Scientist: The target is an uncharacterized 12.7 kDa protein from the trpE 5' region of Spirochaeta aurantia. The site spans a helix, neighboring arginine-rich strands and loops, and a basic tail.

The target sequence is: MATDASYAAFVVDQAGPRLRVRVGRMFGEYALYVDEKVVGFLCDNRTLLKPTDAGREFFENPEIGHPYPGAKDYWVADDVVEEAPRFQDLLRVTAAALPAPKPRKAKTKTPGAQP

The starting binder, an antibody Fv, is: VH: EVQLVESGGGLVQPGGSLRLSCAASGFTLSRYETNWVRQAPGKGLEWVGEIGAGEDGITTHYAESVKGRFTISRDDSKNSLYLQMNSLKTEDTAVYYCARIELVIKNPGYTKNDDEPWGQGTTVTVSS VL: DIVMTQTPLSLSVTPGQPASISCKSSQSLQLLSNLHMLNWVLQKPGQSPQRLIYEASNRDSGVPDRFSGSGSGTDFTLKISRVEAEDVGVYYCMQNIEPLTFGQGTKLEIK

Computed backbone of the complex, before any changes:
Amino acid sequence: MATDASYAAFVVDQAGPRLRVRVGRMFGEYALYVDEKVVGFLCDNRTLLKPTDAGREFFENPEIGHPYPGAKDYWVADDVVEEAPRFQDLLRVTAAALPAPKPRKAKTKTPGAQP
Amino acid sequence: EVQLVESGGGLVQPGGSLRLSCAASGFTLSRYETNWVRQAPGKGLEWVGEIGAGEDGITTHYAESVKGRFTISRDDSKNSLYLQMNSLKTEDTAVYYCARIELVIKNPGYTKNDDEPWGQGTTVTVSS
Amino acid sequence: DIVMTQTPLSLSVTPGQPASISCKSSQSLQLLSNLHMLNWVLQKPGQSPQRLIYEASNRDSGVPDRFSGSGSGTDFTLKISRVEAEDVGVYYCMQNIEPLTFGQGTKLEIK
């Protein structure tokens, strides 16, 4: 079962205006980005976030989900999404714990020259 | 400058096969959703299929009219996209475009939208 | 699939006069109260399509301010306040909430 575009829009809306948040299509579902870092996925109208040490405090007993077969464990964050300020803090700390992304608009002539 | 360039079009008989190429420059193709769109002579634009962003678990989707006959693939080392067309029919006659078109739902933290480049198109004629 | 229906299918306009194109979708393109996923694309003679308007009402960079988009839900309009010779071509509305679909196109000509 795919994720509805209206659910994806709801999740982005819950992320507020301060972080740079978007979704894009991936695997018939959506990838969730903060500052162009993939922080998780939206699958079957559920929000799955990458586990990080900083993000752990937002969950008591996180349900585990997998965005695709063979994927690592992700935390189901549906309850957190419903509380916008809490969700925004979780997104911030999760993105801070992830490495900087490869630029999308970098020229491909010199692969190692990308920031 | 971002650019898409299609090639591989030509004349082919019904039942034949043809492979179209789309070479990207100025951006990393695997970071974007890309579509094939065609335009039959004197007709409007028709979606053919898409390939999703991501280097892991590549996803493709196709229009019902081409499903099972057309296959989209990507070669990241060449920054190129391909459309393999099999069992061609006369109704497949068209100019074929590759276009970087994504569904992006974003919050106000973003202030600028990305370009949506289209290639110049390559012509496929399916005729006896 | 989301069906996109444009009217009229052709326009013949005297330079300097306004033009208006309607696009209706078979399903709502509204995702939020202020988010409508409807784009307008122009294909000039002999050229590839190019986006003019995104999210119903936002002009792309370099698009003259005589072009404006409006609408919500299932009903959308593209207006050109004063048609110029370089505006000739075929205008399409499109959506990509689901697999990408286009309206039939509206051919704009100068008379």

Colleague: Every structure and binding effect here comes from computation rather than experiment. H: and L: mark the binder's heavy and light chains, each numbered sequentially, and target residues have no prefix.

Scientist: The first trial is L:L32A, shortening a leucine that rests against A9 and D13 in the helix. Is it a predicted upgrade or downgrade?

Colleague: Neither; a sideways move, so the starting design remains the running best. Alanine keeps no steady target contact, which suggests that the leucine's contacts contribute little.

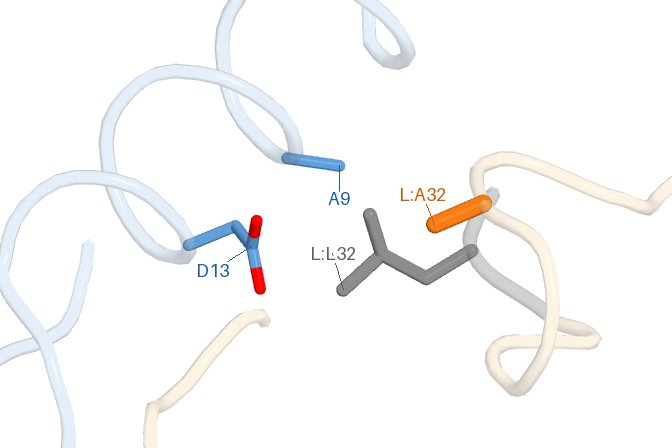
L:L32A beside A9 and D13, with the old side chain gray, the new one orange and target residues blue. These views use one predicted model apiece and draw its polar contacts as dashes; the description keeps to bonds found in a majority of the models.

Scientist: H:L103, in CDR-H3, lies against R25 and Y30. In which direction does H:L103F push predicted binding?

Colleague: Sharply upward, and it is carried forward. Phenylalanine keeps both partners and reaches A5, while H:I105 gains contact with A8. The larger, flat ring probably fills the space between helix and strands better.

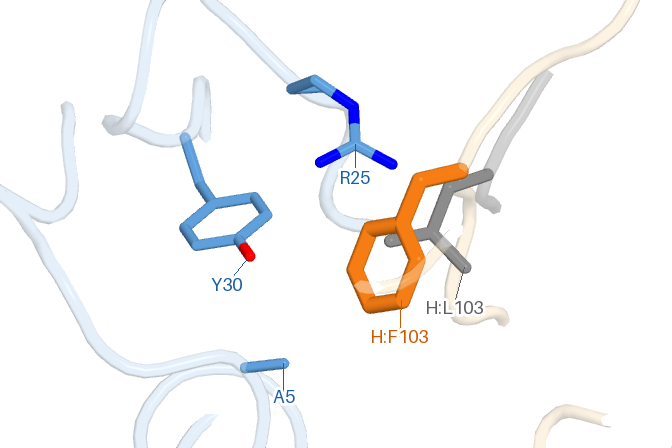
H:L103F with A5, R25 and Y30.

Scientist: H:Y110V replaces a CDR-H3 tyrosine that lies along R20, V21 and R22 and hydrogen-bonds to E36. Is it modelled as affinity-enhancing, affinity-reducing or neutral?

Colleague: Neutral, so tyrosine stays. Valine retains only R20, but the pose shifts and new contacts form with the target's tail, perhaps offsetting the loss.

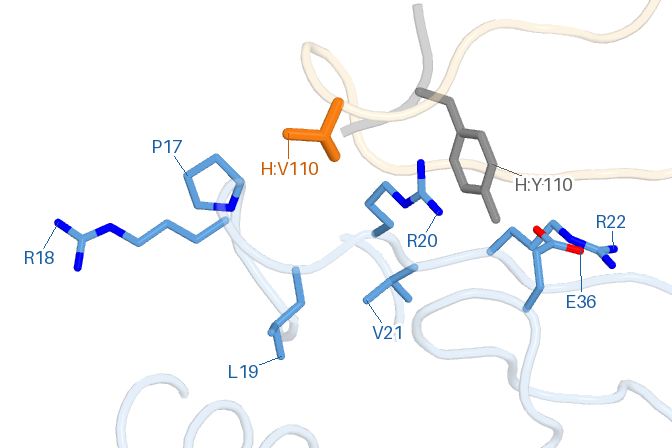
H:Y110V with P17 through R22 and E36.

Scientist: Next come H:R31K, H:E55G, H:N107T and L:S33P together. H:R31 touches K102 and R104, H:N107 hydrogen-bonds to the backbone of G16, L19 and V21, and the other two lack steady contacts. Is predicted binding lower or higher?

Colleague: Lower, so none is kept. The pose shifts, threonine loses the G16 bond, lysine trades R104 for P103, and the glycine backbone bonds to R104. Proline makes no steady contact. No single substitution can be blamed.

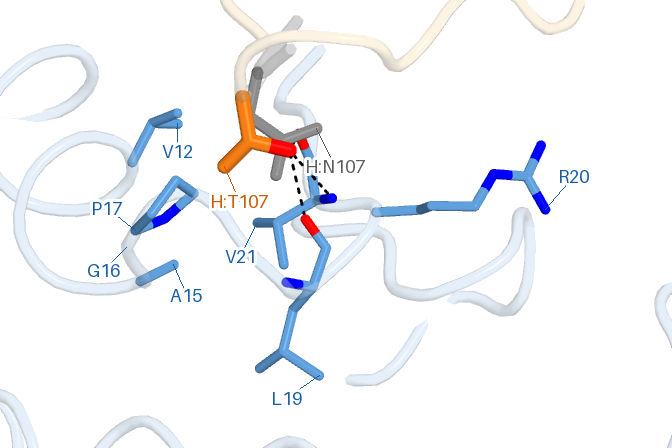
H:N107T with target residues including G16, L19 and V21.

Scientist: H:E33, in CDR-H1, forms a salt bridge with R25. Is H:E33Y an expected upgrade or downgrade?

Colleague: A downgrade, and it is dropped. Tyrosine still leans on R25 but cannot pair with its positive charge, so the charge seems to matter more than bulk here.

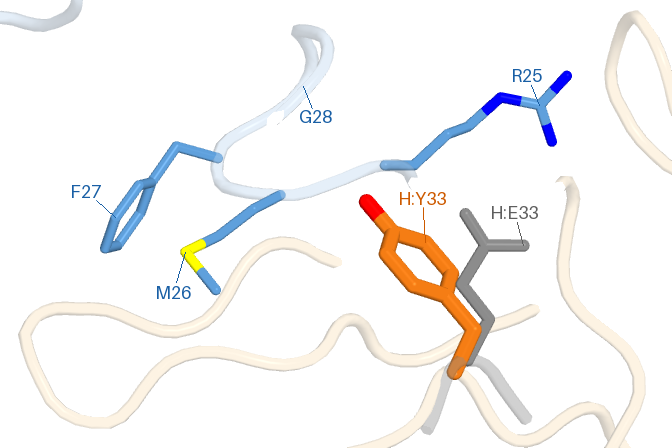
H:E33Y with R25 through G28.

Scientist: H:R100, at the base of CDR-H3, has no steady target contact. Which way does H:R100Y push computed binding?

Colleague: Steeply downward, so arginine stays. Tyrosine has no steady contact either, while H:R31 loses its bond to K102 and H:V104 leaves R22. Direct contacts don't explain so large a drop; the arginine may support the loop's shape.

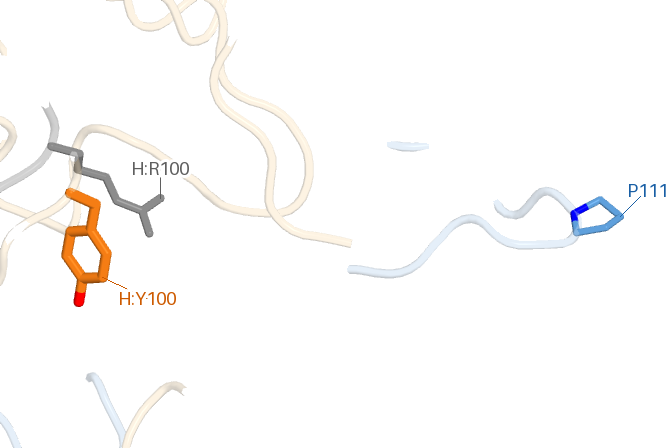
H:R100Y with P111.

Scientist: Now take H:N107T alone, replacing the CDR-H3 asparagine that bonds to G16, L19 and V21. How would you classify its predicted effect on affinity?

Colleague: Neutral, leaving the running best unchanged. Threonine keeps the bonds to L19 and V21 and exchanges the G16 bond for contact with V12, plausibly an even trade.

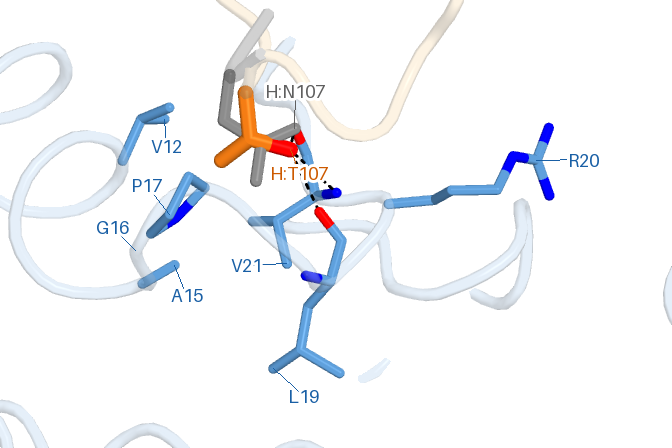
H:N107T with target residues including V12, G16, L19 and V21.

Scientist: L:N96, in CDR-L3, hydrogen-bonds to R25 through both backbone and side chain. Is modelled binding lower or higher after L:N96Q?

Colleague: Lower, so asparagine stays. The pose shifts and glutamine only grazes R25. The amide is the same, but one extra methylene probably spoils the bonding geometry.

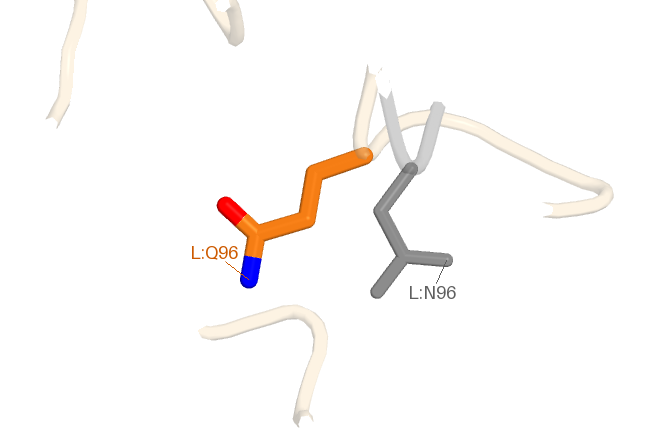
L:N96Q, with the old binder laid onto the new pose and no target residue close enough to draw.

Scientist: H:G52, in CDR-H2, makes no lasting contact with the target. In which direction does H:G52E move predicted binding?

Colleague: Upward, and it joins H:L103F in the running best. Glutamate settles against R25 and M26 and hydrogen-bonds to the backbone of M26, F27 and G28. Its carboxylate likely anchors this turn by accepting bonds from backbone amides. H:E102 and H:D114 also gain salt bridges to R104.

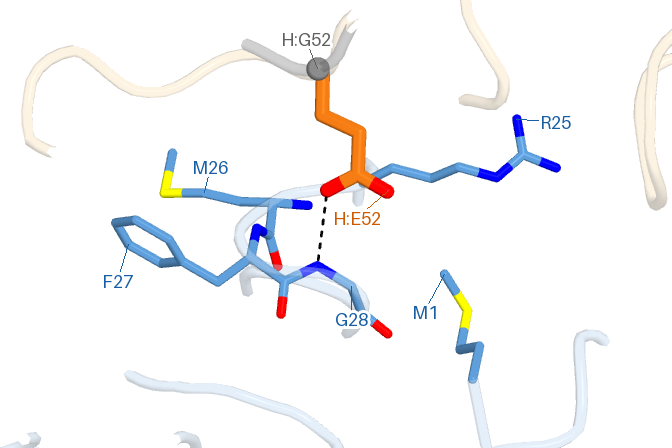
H:G52E with M1 and R25 through G28.

Scientist: Consider H:R31E, H:N107T, H:G109A and L:I97V. H:R31 now pairs with E36 and touches K102 and R104, H:N107 bonds to G16, L19 and V21, H:G109 skims P17, L19 and R20, and the L:I97 backbone bonds to R25. A predicted upgrade or downgrade?

Colleague: Neither, and the set is left behind. Alanine gains a backbone bond to P17 and nestles against R18 through R20, but glutamate keeps only K102. Threonine again swaps G16 for V12, and valine preserves the R25 bond. Gains and losses may cancel.

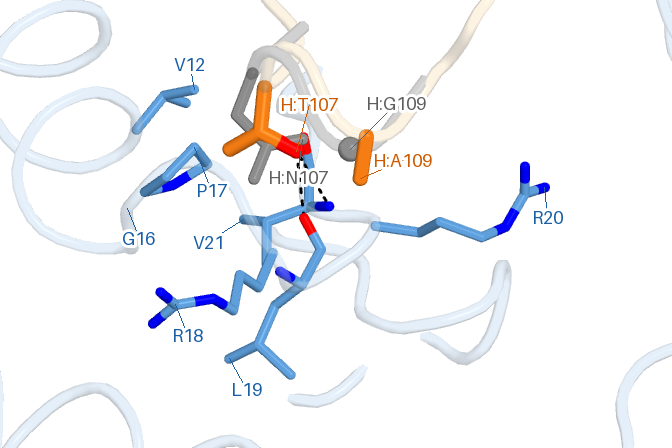
H:N107T and H:G109A with V12 and G16 through V21.

Scientist: Another trial combines H:E52W, L:L32Q, L:L35V and L:E98Y. H:E52 holds the M26 to G28 backbone, L:L32 touches A9, and L:L35 and L:E98 just brush A9 and R25, respectively. Where does computed binding go?

Colleague: Downward, so all are discarded. Tryptophan touches M1, R25, M26 and G28 but makes none of glutamate's hydrogen bonds. Glutamine bonds to D13, valine has no steady contact, and tyrosine only brushes R25. The lost bonds are a plausible cause, though not an isolated one.

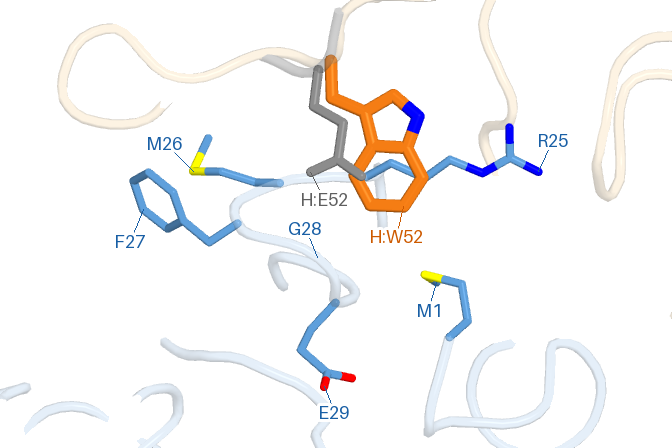
H:E52W with M1 and R25 through E29.

Scientist: Take H:R31K, H:A53P, H:N107T and H:G109A. H:A53, in CDR-H2, lightly touches R25, M26 and Y33; H:R31 still meets E36 and the tail, and the other two line the G16 to V21 stretch. Classify the expected effect on affinity.

Colleague: Slightly affinity-enhancing, and all four enter the running best. Lysine keeps K102 and R104, giving up the E36 salt bridge but also a like-charge approach to R22. Proline rests on R25, threonine reaches V12, and alanine again fits along P17 through R20. Snugger packing may help, but no substitution earns individual credit.

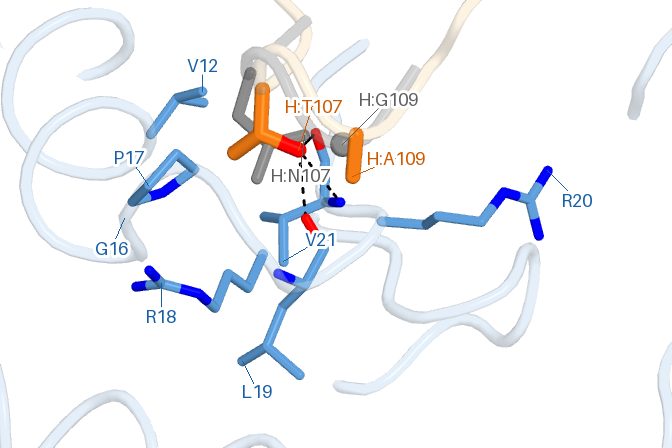
H:N107T and H:G109A beside V12 and G16 through V21.

Scientist: H:A109 now has that backbone bond to P17 and lies against R18, L19 and R20. Is predicted binding lower or higher after H:A109Y?

Colleague: Essentially the same, so alanine stays. Tyrosine touches R18 through R20 but loses the P17 bond. There appears to be room for a ring, with no net benefit.

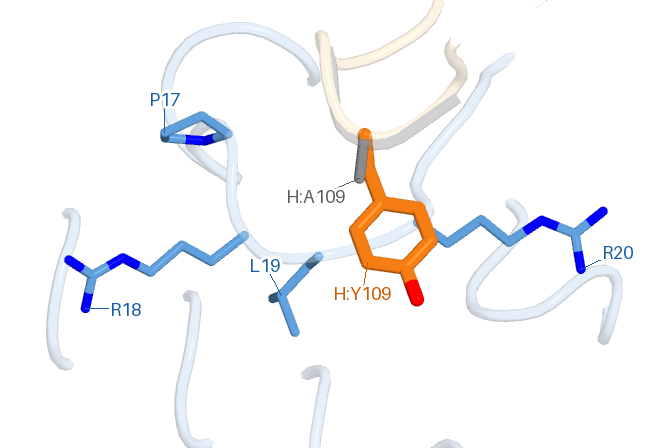
H:A109Y with P17 through R20.

Scientist: H:E52D shortens the acid that bonds to M26, F27 and G28. Is that a modelled upgrade or downgrade?

Colleague: A sideways move, and glutamate is retained. Aspartate still contacts R25 and M26 but bonds only to G28. A carboxylate at this turn may matter more than the full set of bonds.

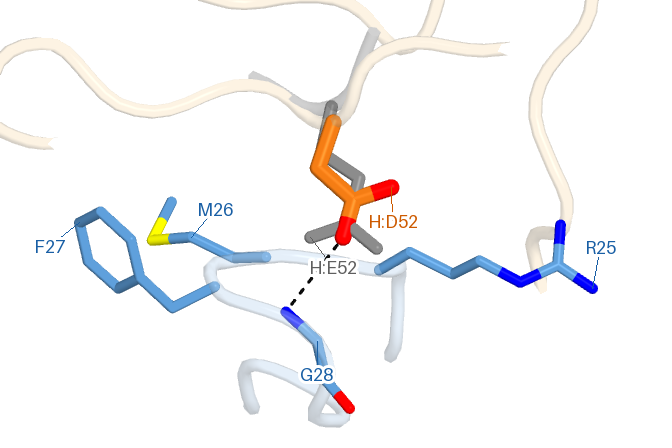
H:E52D with R25 through G28.

Scientist: H:V104, in CDR-H3, sits against R22. In which direction does H:V104F push expected binding?

Colleague: Downward, so valine stays. Phenylalanine finds no partner beyond R22, while H:I105 loses A8 and H:G26 loses a backbone bond to A106. The bulk may nudge the loop out of its seat.

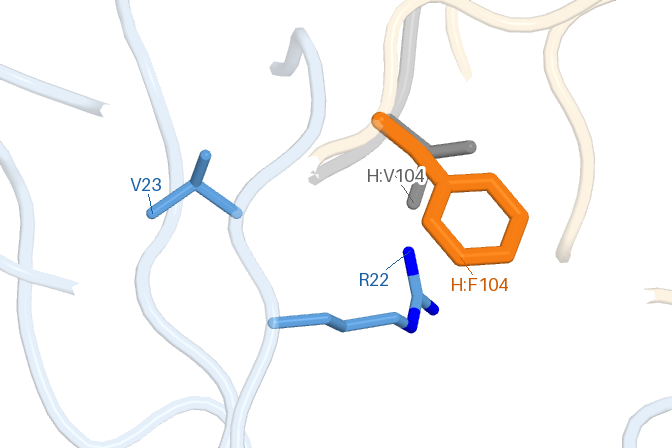
H:V104F with R22 and V23.

Scientist: What about H:F103D, L:L35Y, L:N96E and L:I97Y together? H:F103 fits among A5, R25 and Y30, L:L35 grazes A9, and L:N96 and L:I97 hydrogen-bond to R25. How do the predictions classify it?

Colleague: Strongly affinity-reducing, and it is rejected. The binder cannot be placed reliably, so its new contacts are unknown. Replacing a well-seated ring with a charge while altering other partners of R25 may disrupt the core, but the effects can't be separated.

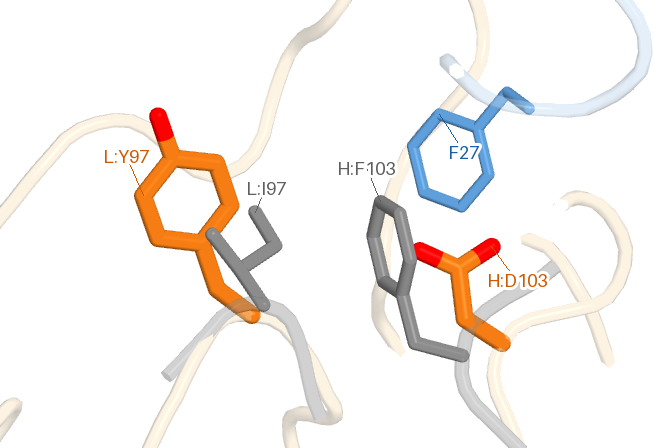
H:F103D and L:I97Y with F27, the old binder laid onto the new pose.

Scientist: Then there are H:K106R, H:T107S, H:K112P and L:I97V. H:K106 lies against R22, H:T107 touches V12 and bonds to L19 and V21, H:K112 has no steady partner, and L:I97 bonds to R25. Is computed binding lower or higher?

Colleague: About the same, so none is adopted. Serine loses V12 but keeps the hydrogen bonds, as valine does with R25. Arginine only skims V12, V21 and R22, and proline has no steady contact. The preserved bonds probably explain the tolerance.

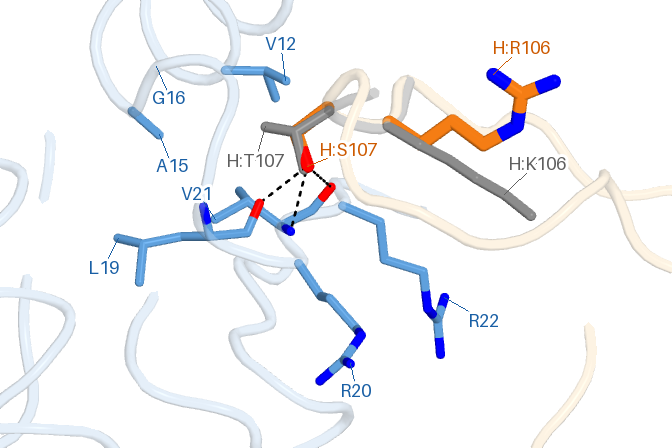
H:T107S and H:K106R with target residues including V12, L19, V21 and R22.

Scientist: Which design is best overall?

Colleague: The one carrying H:R31K, H:G52E, H:A53P, H:L103F, H:N107T and H:G109A, with the light chain unchanged. It is predicted to bind far better than the start, with a confidently modelled interface.

Its sequence is: VH: EVQLVESGGGLVQPGGSLRLSCAASGFTLSKYETNWVRQAPGKGLEWVGEIEPGEDGITTHYAESVKGRFTISRDDSKNSLYLQMNSLKTEDTAVYYCARIEFVIKTPAYTKNDDEPWGQGTTVTVSS VL: DIVMTQTPLSLSVTPGQPASISCKSSQSLQLLSNLHMLNWVLQKPGQSPQRLIYEASNRDSGVPDRFSGSGSGTDFTLKISRVEAEDVGVYYCMQNIEPLTFGQGTKLEIK

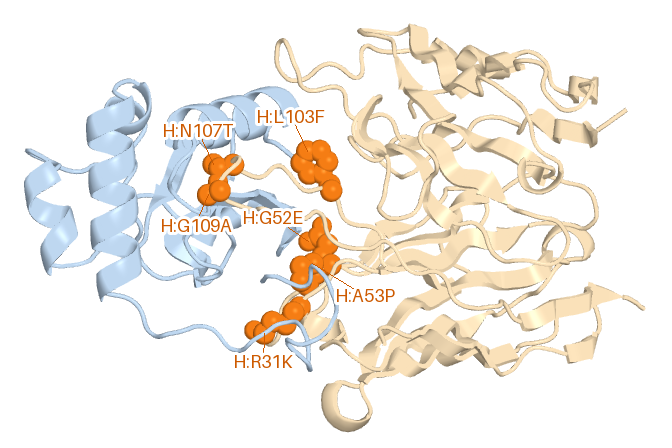
The whole final complex, target pale blue and binder pale orange, with side chains that differ from the start as orange spheres.

Scientist: So what does this target want from a binder?

Colleague: The predictions favor surrounding R25 with an aromatic ring at H:103, a salt-bridging acid at H:33 and hydrogen bonds from asparagine at L:96 and the backbone of L:97. An acid at H:52, either glutamate or aspartate, holds the adjoining turn.

They also favor CDR-H3 bonding backbone to backbone with V21 and V23, with a compact valine at H:104, hydrophobic H:I105 against the helix, and a small polar residue at H:107. In the model, H:E102 and H:D114 pair with the basic tail, though tail contacts vary between trials. L:32, H:109 and H:110 tolerate the single substitutions tried.

They disfavor trading the H:33 charge for tyrosine, lengthening L:N96 or enlarging H:V104. They especially disfavor tyrosine in place of H:R100, a residue that seems to matter even without gripping the target.